# Designing a minibinder for an Rrf2 family regulator

The target is an Rrf2 family transcriptional regulator, or possibly one domain of it.

Target sequence: MQISARGDYAVRAALSLATAYPALLSTQAIAAEQDMPRKFLEAVLADLRRAGIVRAQRGAEGGYTLARPPRDVTIGQVLRAVDGPLAGVRGLRPEETRYEGAAQNLPRLWVAVRAAVRQVVDEVSLAEMASGKLPGHVRKLIARPDAWEPR

Starting minibinder: DELDIFSNNPGSDDNYELFEEFLRKYGIDDLSENELFELYAYMVERVRKNGGKFTLKDYEKFR

A model of the two together, with the target as the first chain:
């Protein structure tokens, strides 16, 4: 299970907007801060606008800002805006999977995986991420002895 | 077979042009937009590790 490159870019763009909120940022300013191609940035901003996470303001001094305060937007909402539902299984929702025999209980495991993902990404706001003041349960996960081990 | 890409400033559009040149040179025209995001991110990391070069072997590993 991976966070997509599109999702990663979208979260980075949203965090730039969160730190500037309520001020507008141009695509050039966001691209400069996050070191990403404007072509990709424009694609993720279009997704975020479509999802109601950002708004564009027209004009010579136009730009983007979050449509809601940073404390009211979660990392999970940003990821879903560009990738759709989290923790899909072969394009299915976990509860829509069906197996026979020894595998018959796998949908319960996949539902639990989705719940665990939501407990992290839906519980961290853009404001918390930008400040580094993460929720206690997220900090406990990061503090586990093996959390930083590559495997 | 090799392409220099550096992602180090607001001018990342130049790196994107090199990325597009790589795709054209090797006839890579069947990637979805999401796959283009993934390949570009992969190329940036490989270039950082390889001292500024991305090779056809690197692309074959992505595949």
């Amino acid at each position: 299970m991976q966070i997509s490159a599109r999702g990663d870019y979208a979260v980075r763009a949203a965090l730039s907007l969160a730190t500037a909120y309520p001020a507008l940022l141009s695509t050039q300013a966001i691209a400069a801060e996050q070191d990403m191609p404007r072509k990709f940035l424009e694609a993720v901003l279009a997704d975020l606008r479509r999802a109601g996470i950002v708004r564009a303001q027209r004009g010579a001094e136009g730009g983007y800002t979050l449509a809601r305060p940073p404390r009211d937007v979660t990392i999970g909402q940003v990821l879903r805006a560009v990738d759709g539902p989290l923790a899909g299984v072969r394009g299915l929702r976990p509860e829509e999977t069906r197996y026979e025999g020894a595998a018959q209980n796998l949908p319960r495991l996949w539902v639990a995986v989705r719940a665990a993902v939501r407990q992290v990404v839906d519980e961290v706001s853009l404001a918390e991420m930008a400040s580094g003041k993460l929720p206690g349960h997220v900090r406990k996960l990061i503090a586990r002895p093996d959390a930083w081990e590559p495997r | 077979d090799e392409l220099d890409i550096f992602s180090n400033n607001p001018g990342s559009d130049d790196n994107y042009e090199l990325f597009e040149e790589f795709l054209r040179k090797y006839g890579i025209d069947d990637l979805s937009e999401n796959e283009l995001f993934e390949l570009y991110a992969y190329m940036v990391e490989r270039v950082r590790k390889n001292g500024g070069k991305f090779t056809l072997k690197d692309y074959e590993k992505f595949r």

The target's site comprises Ala5, Arg6, Tyr9, Arg38, Lys39, Phe40, Ala43 and Val44 in helices, and Ser4, Asp35, Met36 and Pro37 in loops. All structures and outcomes here are computed, not measured. Edits are always to the binder, starting from the best design so far.

## Asn9 to Glu, Phe37 to Tyr

Loop residue Asn9 grazes target Asp35. Phe37, in helix 2, packs against target Ala5, Arg6, Tyr9, Phe40, Ala43 and Val44. Keep or toss these edits?

Result: Toss; predicted binding worsens. Glu9 still grazes Asp35. Tyr37 hydrogen-bonds to target Phe40's backbone but loses Ala5, Ala43 and Val44, suggesting that its hydroxyl suits this nonpolar patch poorly.

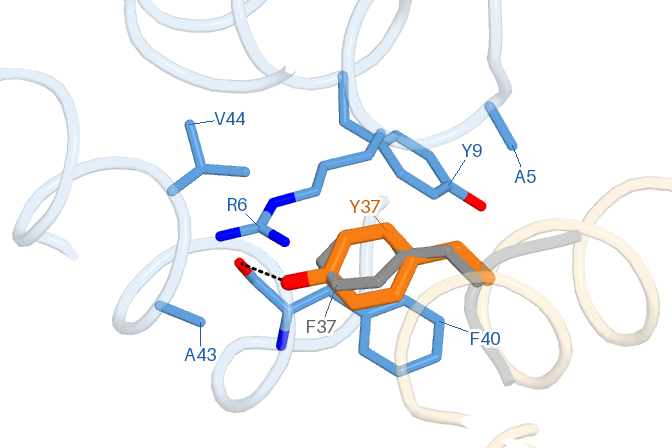
Phe37 to Tyr, old side chain gray and new orange, with target residues including Phe40 and Val44 in blue. These views use one predicted model apiece and draw its polar contacts as dashes; the discussion ignores those that don't recur across predictions.

## Asn8 to His, Asp13 to Pro, Glu33 to Arg

Loop residue Asn8 has no steady contact. Asp13, in helix 1, forms a salt bridge with target Arg38 and hydrogen-bonds to its backbone; Glu33, in helix 2, pairs with target Arg6. How does this variant compare?

Result: It is predicted to bind far worse, and no reliable pose emerges. Proline cannot keep the salt bridge, and Arg33 may repel target Arg6.

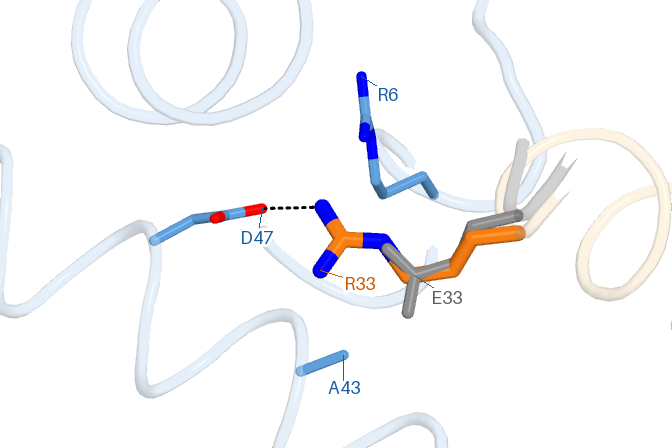
Glu33 to Arg, with target Arg6, Ala43 and Asp47.

## Asp14 to Glu, Tyr16 to Phe, Phe37 to Met

In helix 1, Asp14 makes no lasting contact, while Tyr16 rests on target Pro37, Lys39 and Phe40. Phe37 fills the patch around target Tyr9. How does affinity change?

Result: Predicted affinity rises, and all three edits carry forward. Glu14 stays unengaged, Phe16 keeps the same partners, and Met37 touches only target Arg6, Tyr9 and Phe40. Binder Asp13 loses its hydrogen bond. These contacts do not explain the gain.

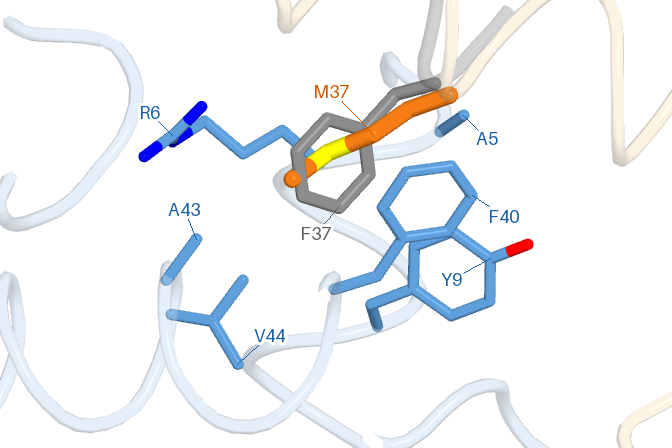
Phe37 to Met, with target Arg6, Tyr9 and Phe40.

## Arg24 to Lys, Met37 to Phe, Tyr40 to Phe

Arg24, in helix 1, lacks a steady partner. In helix 2, Met37 touches target Arg6, Tyr9 and Phe40, and Tyr40 lies against target Pro37 and Phe40. Keep or toss?

Result: Either; predicted binding is about the same, so the best design so far stands. Lys24 stays unengaged, Phe37 regains target Ala5, Ala43 and Val44, and binder Phe40 keeps tyrosine's partners. More contacts need not mean a better design.

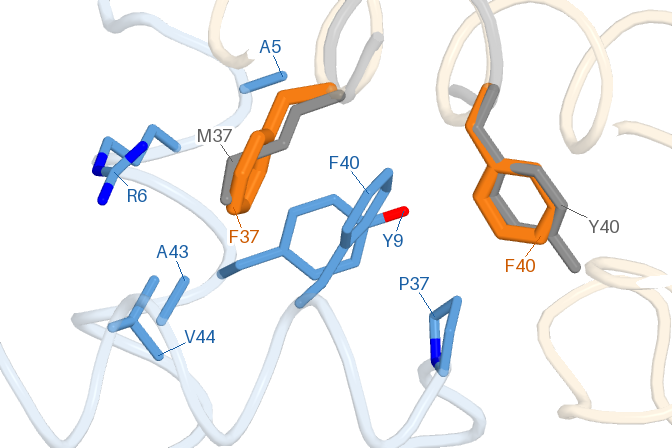
Met37 to Phe and Tyr40 to Phe, with target Tyr9, Pro37 and Phe40.

## Phe16 to Met, Met37 to Gln

Phe16 covers target Pro37 and Lys39, Met37 covers target Arg6 and Tyr9, and both meet target Phe40. How does this variant compare?

Result: Modelled binding is far worse, with no dependable pose. Removing a ring and adding a polar amide probably weakens the hydrophobic cluster around target Phe40.

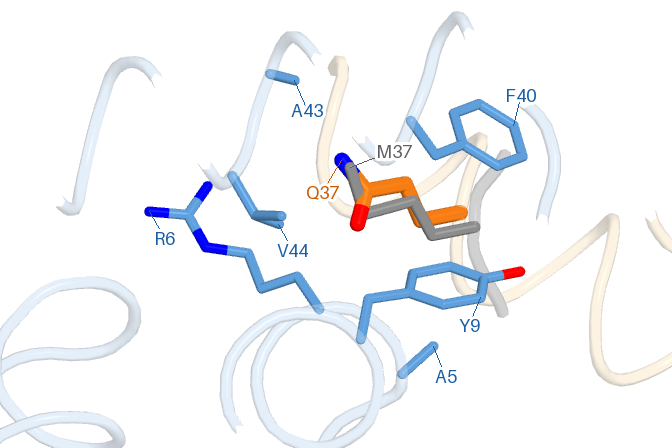
Met37 to Gln, with target Arg6, Tyr9 and Phe40.

## Asp13 to Trp, Glu20 to Gln, Met37 to Phe

Asp13 pairs with target Arg38, Glu20 in helix 1 brushes target Lys39, and Met37 meets target Arg6, Tyr9 and Phe40. What happens to affinity?

Result: Predicted affinity falls sharply. Phe37 regains its wider patch, but Trp13 and Gln20 find no steady partners. Since Phe37 is tolerated elsewhere, losing the acids is the likelier cause.

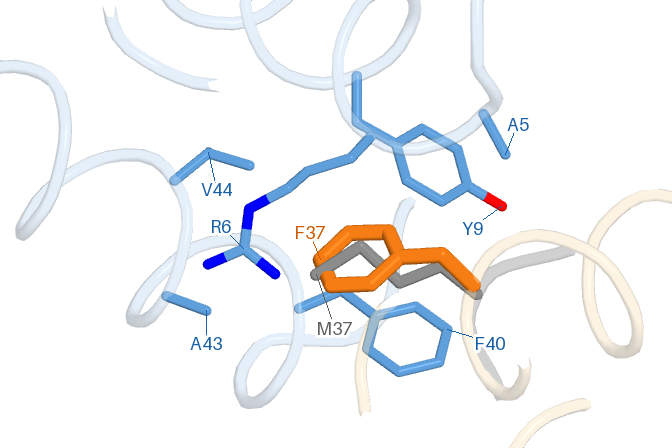
Met37 to Phe, with target Tyr9, Phe40 and Val44.

## Phe16 to Arg, Leu36 to Phe

Phe16 sits against target Pro37, Lys39 and Phe40; Leu36, in helix 2, also touches target Phe40. Keep or toss?

Result: Toss; predicted binding worsens greatly. Both replacements keep those partners, but Arg16 brings positive charge near target Lys39, and binder Asp13 loses its salt bridge. Repulsion plausibly contributes.

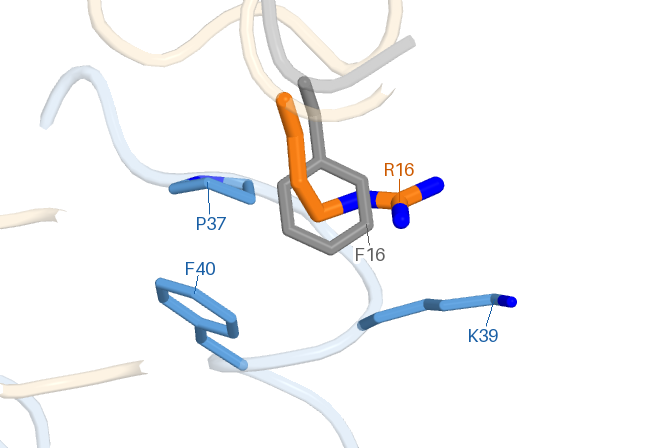
Phe16 to Arg, with target Pro37, Lys39 and Phe40.

## Asn9 to Lys, Tyr40 to Phe

Asn9 only skims target Asp35, while Tyr40 contacts target Pro37 and Phe40. How does this variant compare?

Result: It is predicted to bind better and becomes the best design so far. Lys9 packs against target Asp35, binder Phe40 keeps its partners, and binder Ser12 and Asp13 gain hydrogen bonds to target Asp35 and Arg38. Lysine may suit its acidic neighbour, though neither edit is tested alone.

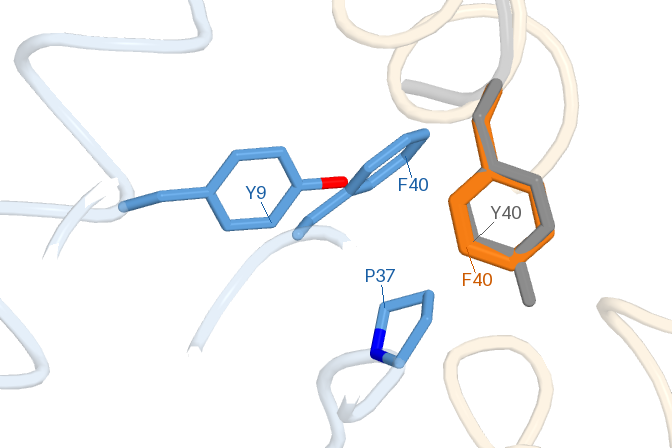
Tyr40 to Phe, with target Tyr9, Pro37 and Phe40.

## Lys9 to Arg, Asp13 to Tyr, Asn34 to Val

Lys9 touches target Asp35, Asp13 pairs with target Arg38, and Asn34, in helix 2, hydrogen-bonds to target Arg6. How does affinity change?

Result: Computed affinity drops steeply. Arg9 scarcely reaches Asp35, Tyr13 disengages, and Val34 touches Arg6 without a hydrogen bond. A salt bridge from binder Glu20 to target Lys39 also goes. These polar losses probably add up.

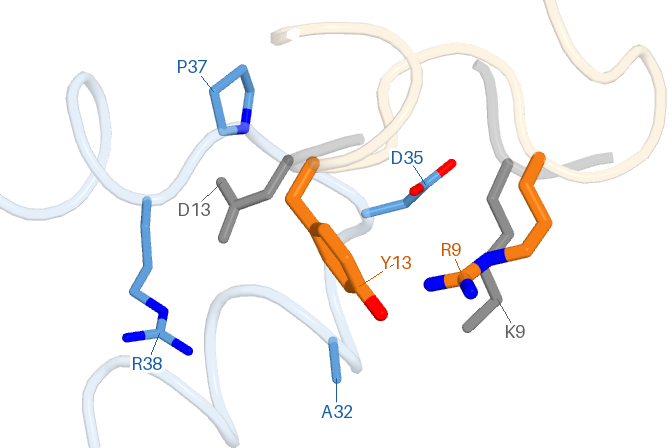
Lys9 to Arg and Asp13 to Tyr, with target Asp35 and Arg38.

## Phe16 to Trp, Asn34 to Glu, Met37 to Leu

Phe16 and Met37 both contact target Phe40, while Asn34 bonds to target Arg6. Keep or toss?

Result: Toss; predicted binding is far worse. Trp16 and Leu37 retain the packing, with Leu37 adding target Ala5. Glu34, however, lies near target Asp83, and binder Glu20 and Glu33 lose their salt bridges. Charge repulsion may be partly responsible.

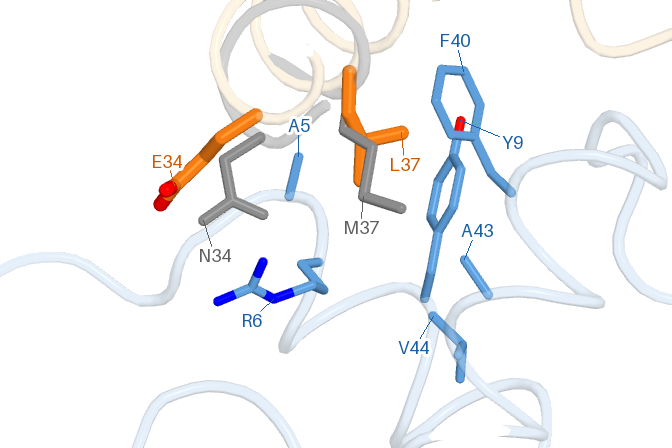
Met37 to Leu and Asn34 to Glu, with target Ala5, Arg6 and Phe40.

## Gly11 to Val, Ala41 to Tyr

Loop residue Gly11 hydrogen-bonds through its backbone to target Asp35. Ala41, in helix 2, lightly touches target Ala5 and Tyr9. How does this variant compare?

Result: It is predicted to bind far worse. Val11 keeps the bond and adds target Pro37, and Tyr41 hydrogen-bonds to target Asp8 and Arg12. Yet binder Ser12 and Asp13 lose their hydrogen bonds, so the added bulk may displace them.

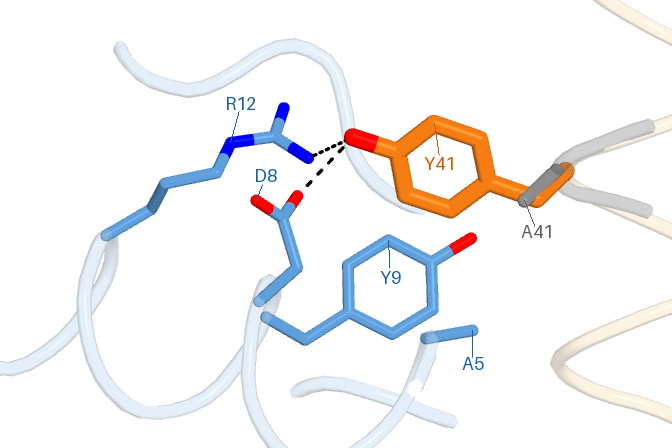
Ala41 to Tyr, with target Ala5, Asp8, Tyr9 and Arg12.

## Asp13 to Glu, Asn34 to Tyr

Asp13 holds target Arg38 by charge, packing and a hydrogen bond; Asn34 bonds to target Arg6. What happens to affinity?

Result: Predicted affinity falls. Glu13 keeps only the hydrogen bond, Tyr34 merely rests against target Ser4 and Arg6, and binder Glu20 loses its salt bridge. Length may matter alongside charge at position 13.

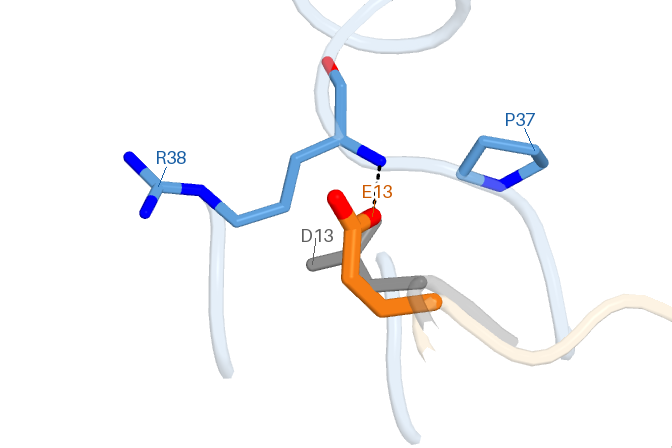
Asp13 to Glu, with target Pro37 and Arg38.

## Gly11 to Asn, Arg48 to His

Gly11's backbone bonds to target Asp35, which also forms a salt bridge with Arg48 in binder helix 2. Keep or toss?

Result: Toss; modelled binding worsens. Asn11 only grazes Asp35, His48 has no steady contact, and binder Glu20's salt bridge disappears. A looser hold on Asp35 is a likely reason.

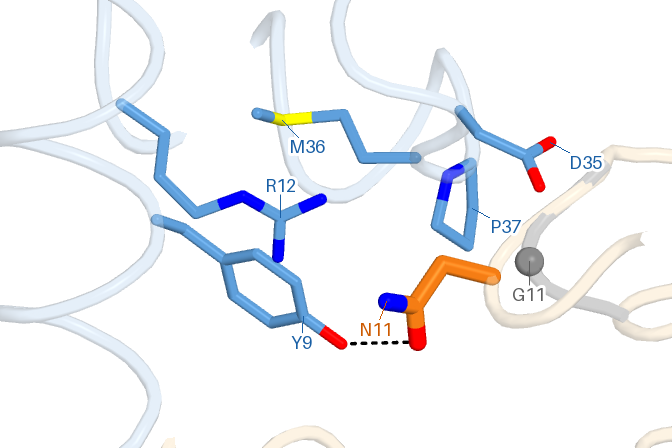
Gly11 to Asn, with target Asp35, Met36 and Pro37.

## Asn34 to Glu, Glu38 to Arg, Phe40 to Lys

Along helix 2, Asn34 bonds to target Arg6, Glu38 bonds to target Ala5's backbone, and Phe40 covers target Pro37 and Phe40. How does this variant compare?

Result: Predicted binding is far worse, and the binder cannot be placed reliably. Lysine probably suits the hydrophobic cluster poorly, while the other edits may disrupt hydrogen bonds.

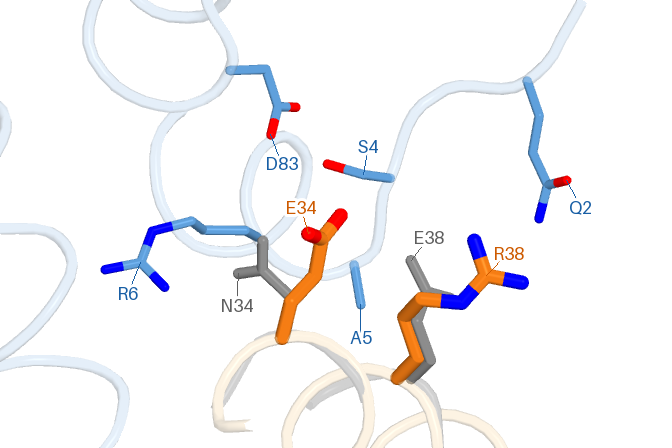
Glu38 to Arg and Asn34 to Glu, laid onto the earlier design's pose, with target Ala5, Arg6 and Asp83.

## Pro10 to Asn, Gly11 to Tyr

In the loop, Pro10 brushes target Asp35 and Gly11 bonds to it. How does affinity change?

Result: Expected affinity decreases. Both replacements only skim Asp35. Binder Ser12 gains packing, but binder Glu20 and Arg48 lose their salt bridges. Glycine may permit a loop shape that larger residues disfavor.

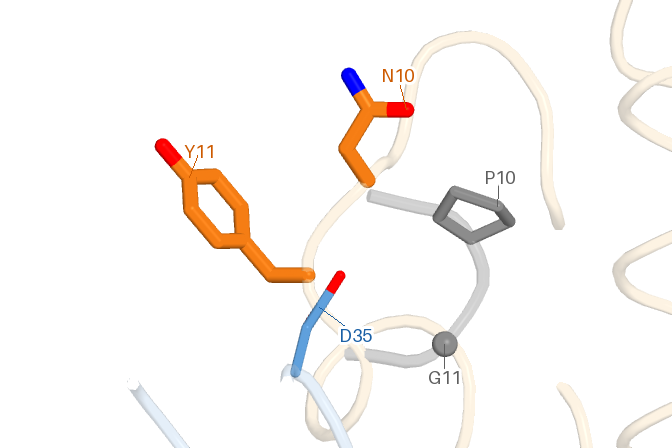
Gly11 to Tyr and Pro10 to Asn, with target Asp35 and the old binder laid onto the new pose.

## Asn15 to Thr, Tyr26 to His

Both residues lie in helix 1, without steady target contacts. Keep or toss?

Result: Keep; predicted binding improves. Neither replacement engages the target steadily, so direct contacts do not explain the gain.

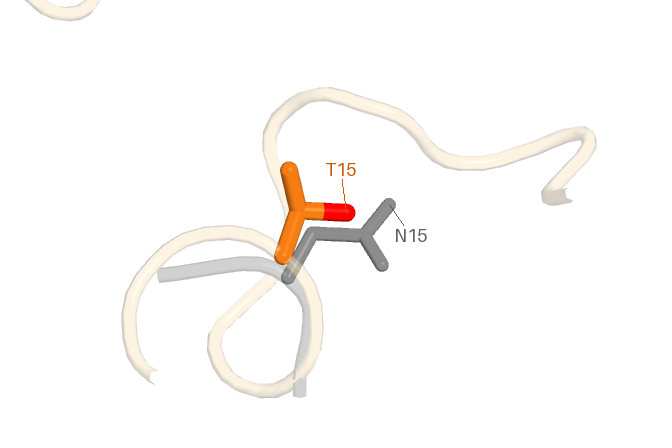
Asn15 to Thr, with no target residue near enough to draw.

## What the predictions favor

The best design overall: DELDIFSNKPGSDETFELFEEFLRKHGIDDLSENELMELFAYMVERVRKNGGKFTLKDYEKFR

It carries Asn9 to Lys, Asp14 to Glu, Asn15 to Thr, Tyr16 to Phe, Tyr26 to His, Phe37 to Met and Tyr40 to Phe. Its interface is modelled confidently, and its predicted binding is far better than the starting design's.

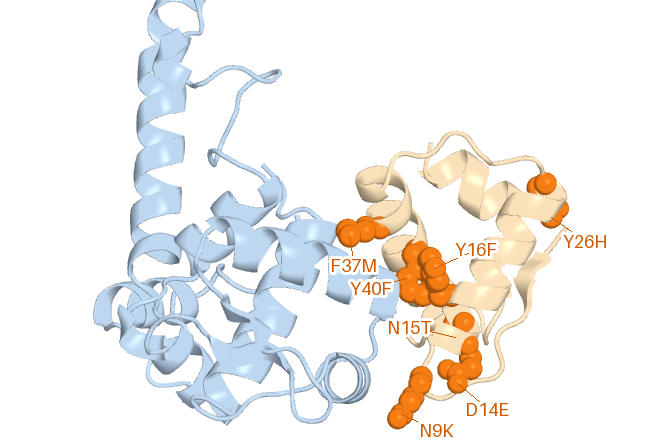
The final complex, target pale blue and binder pale orange, with changed side chains as orange spheres.

The predictions favor a hydrophobic core of binder Phe16, Leu36, Met37 and Phe40 around target Phe40, with phenylalanine also tolerated at binder position 37. Polar contacts surround it. Binder Gly11, Ser12 and Arg48 hold target Asp35, and the short acid Asp13 meets target Arg38. Binder Glu33 and Asn34 offer target Arg6 a negative charge and a neutral amide, while binder Glu38 bonds to target Ala5's backbone.

Because the edits come in groups, individual causes remain inferences. Still, the predictions argue against charged or strongly polar side chains in the core, replacing binder Asp13 or Asn34, reversing the charges at binder positions 33 and 38, and enlarging binder Gly11.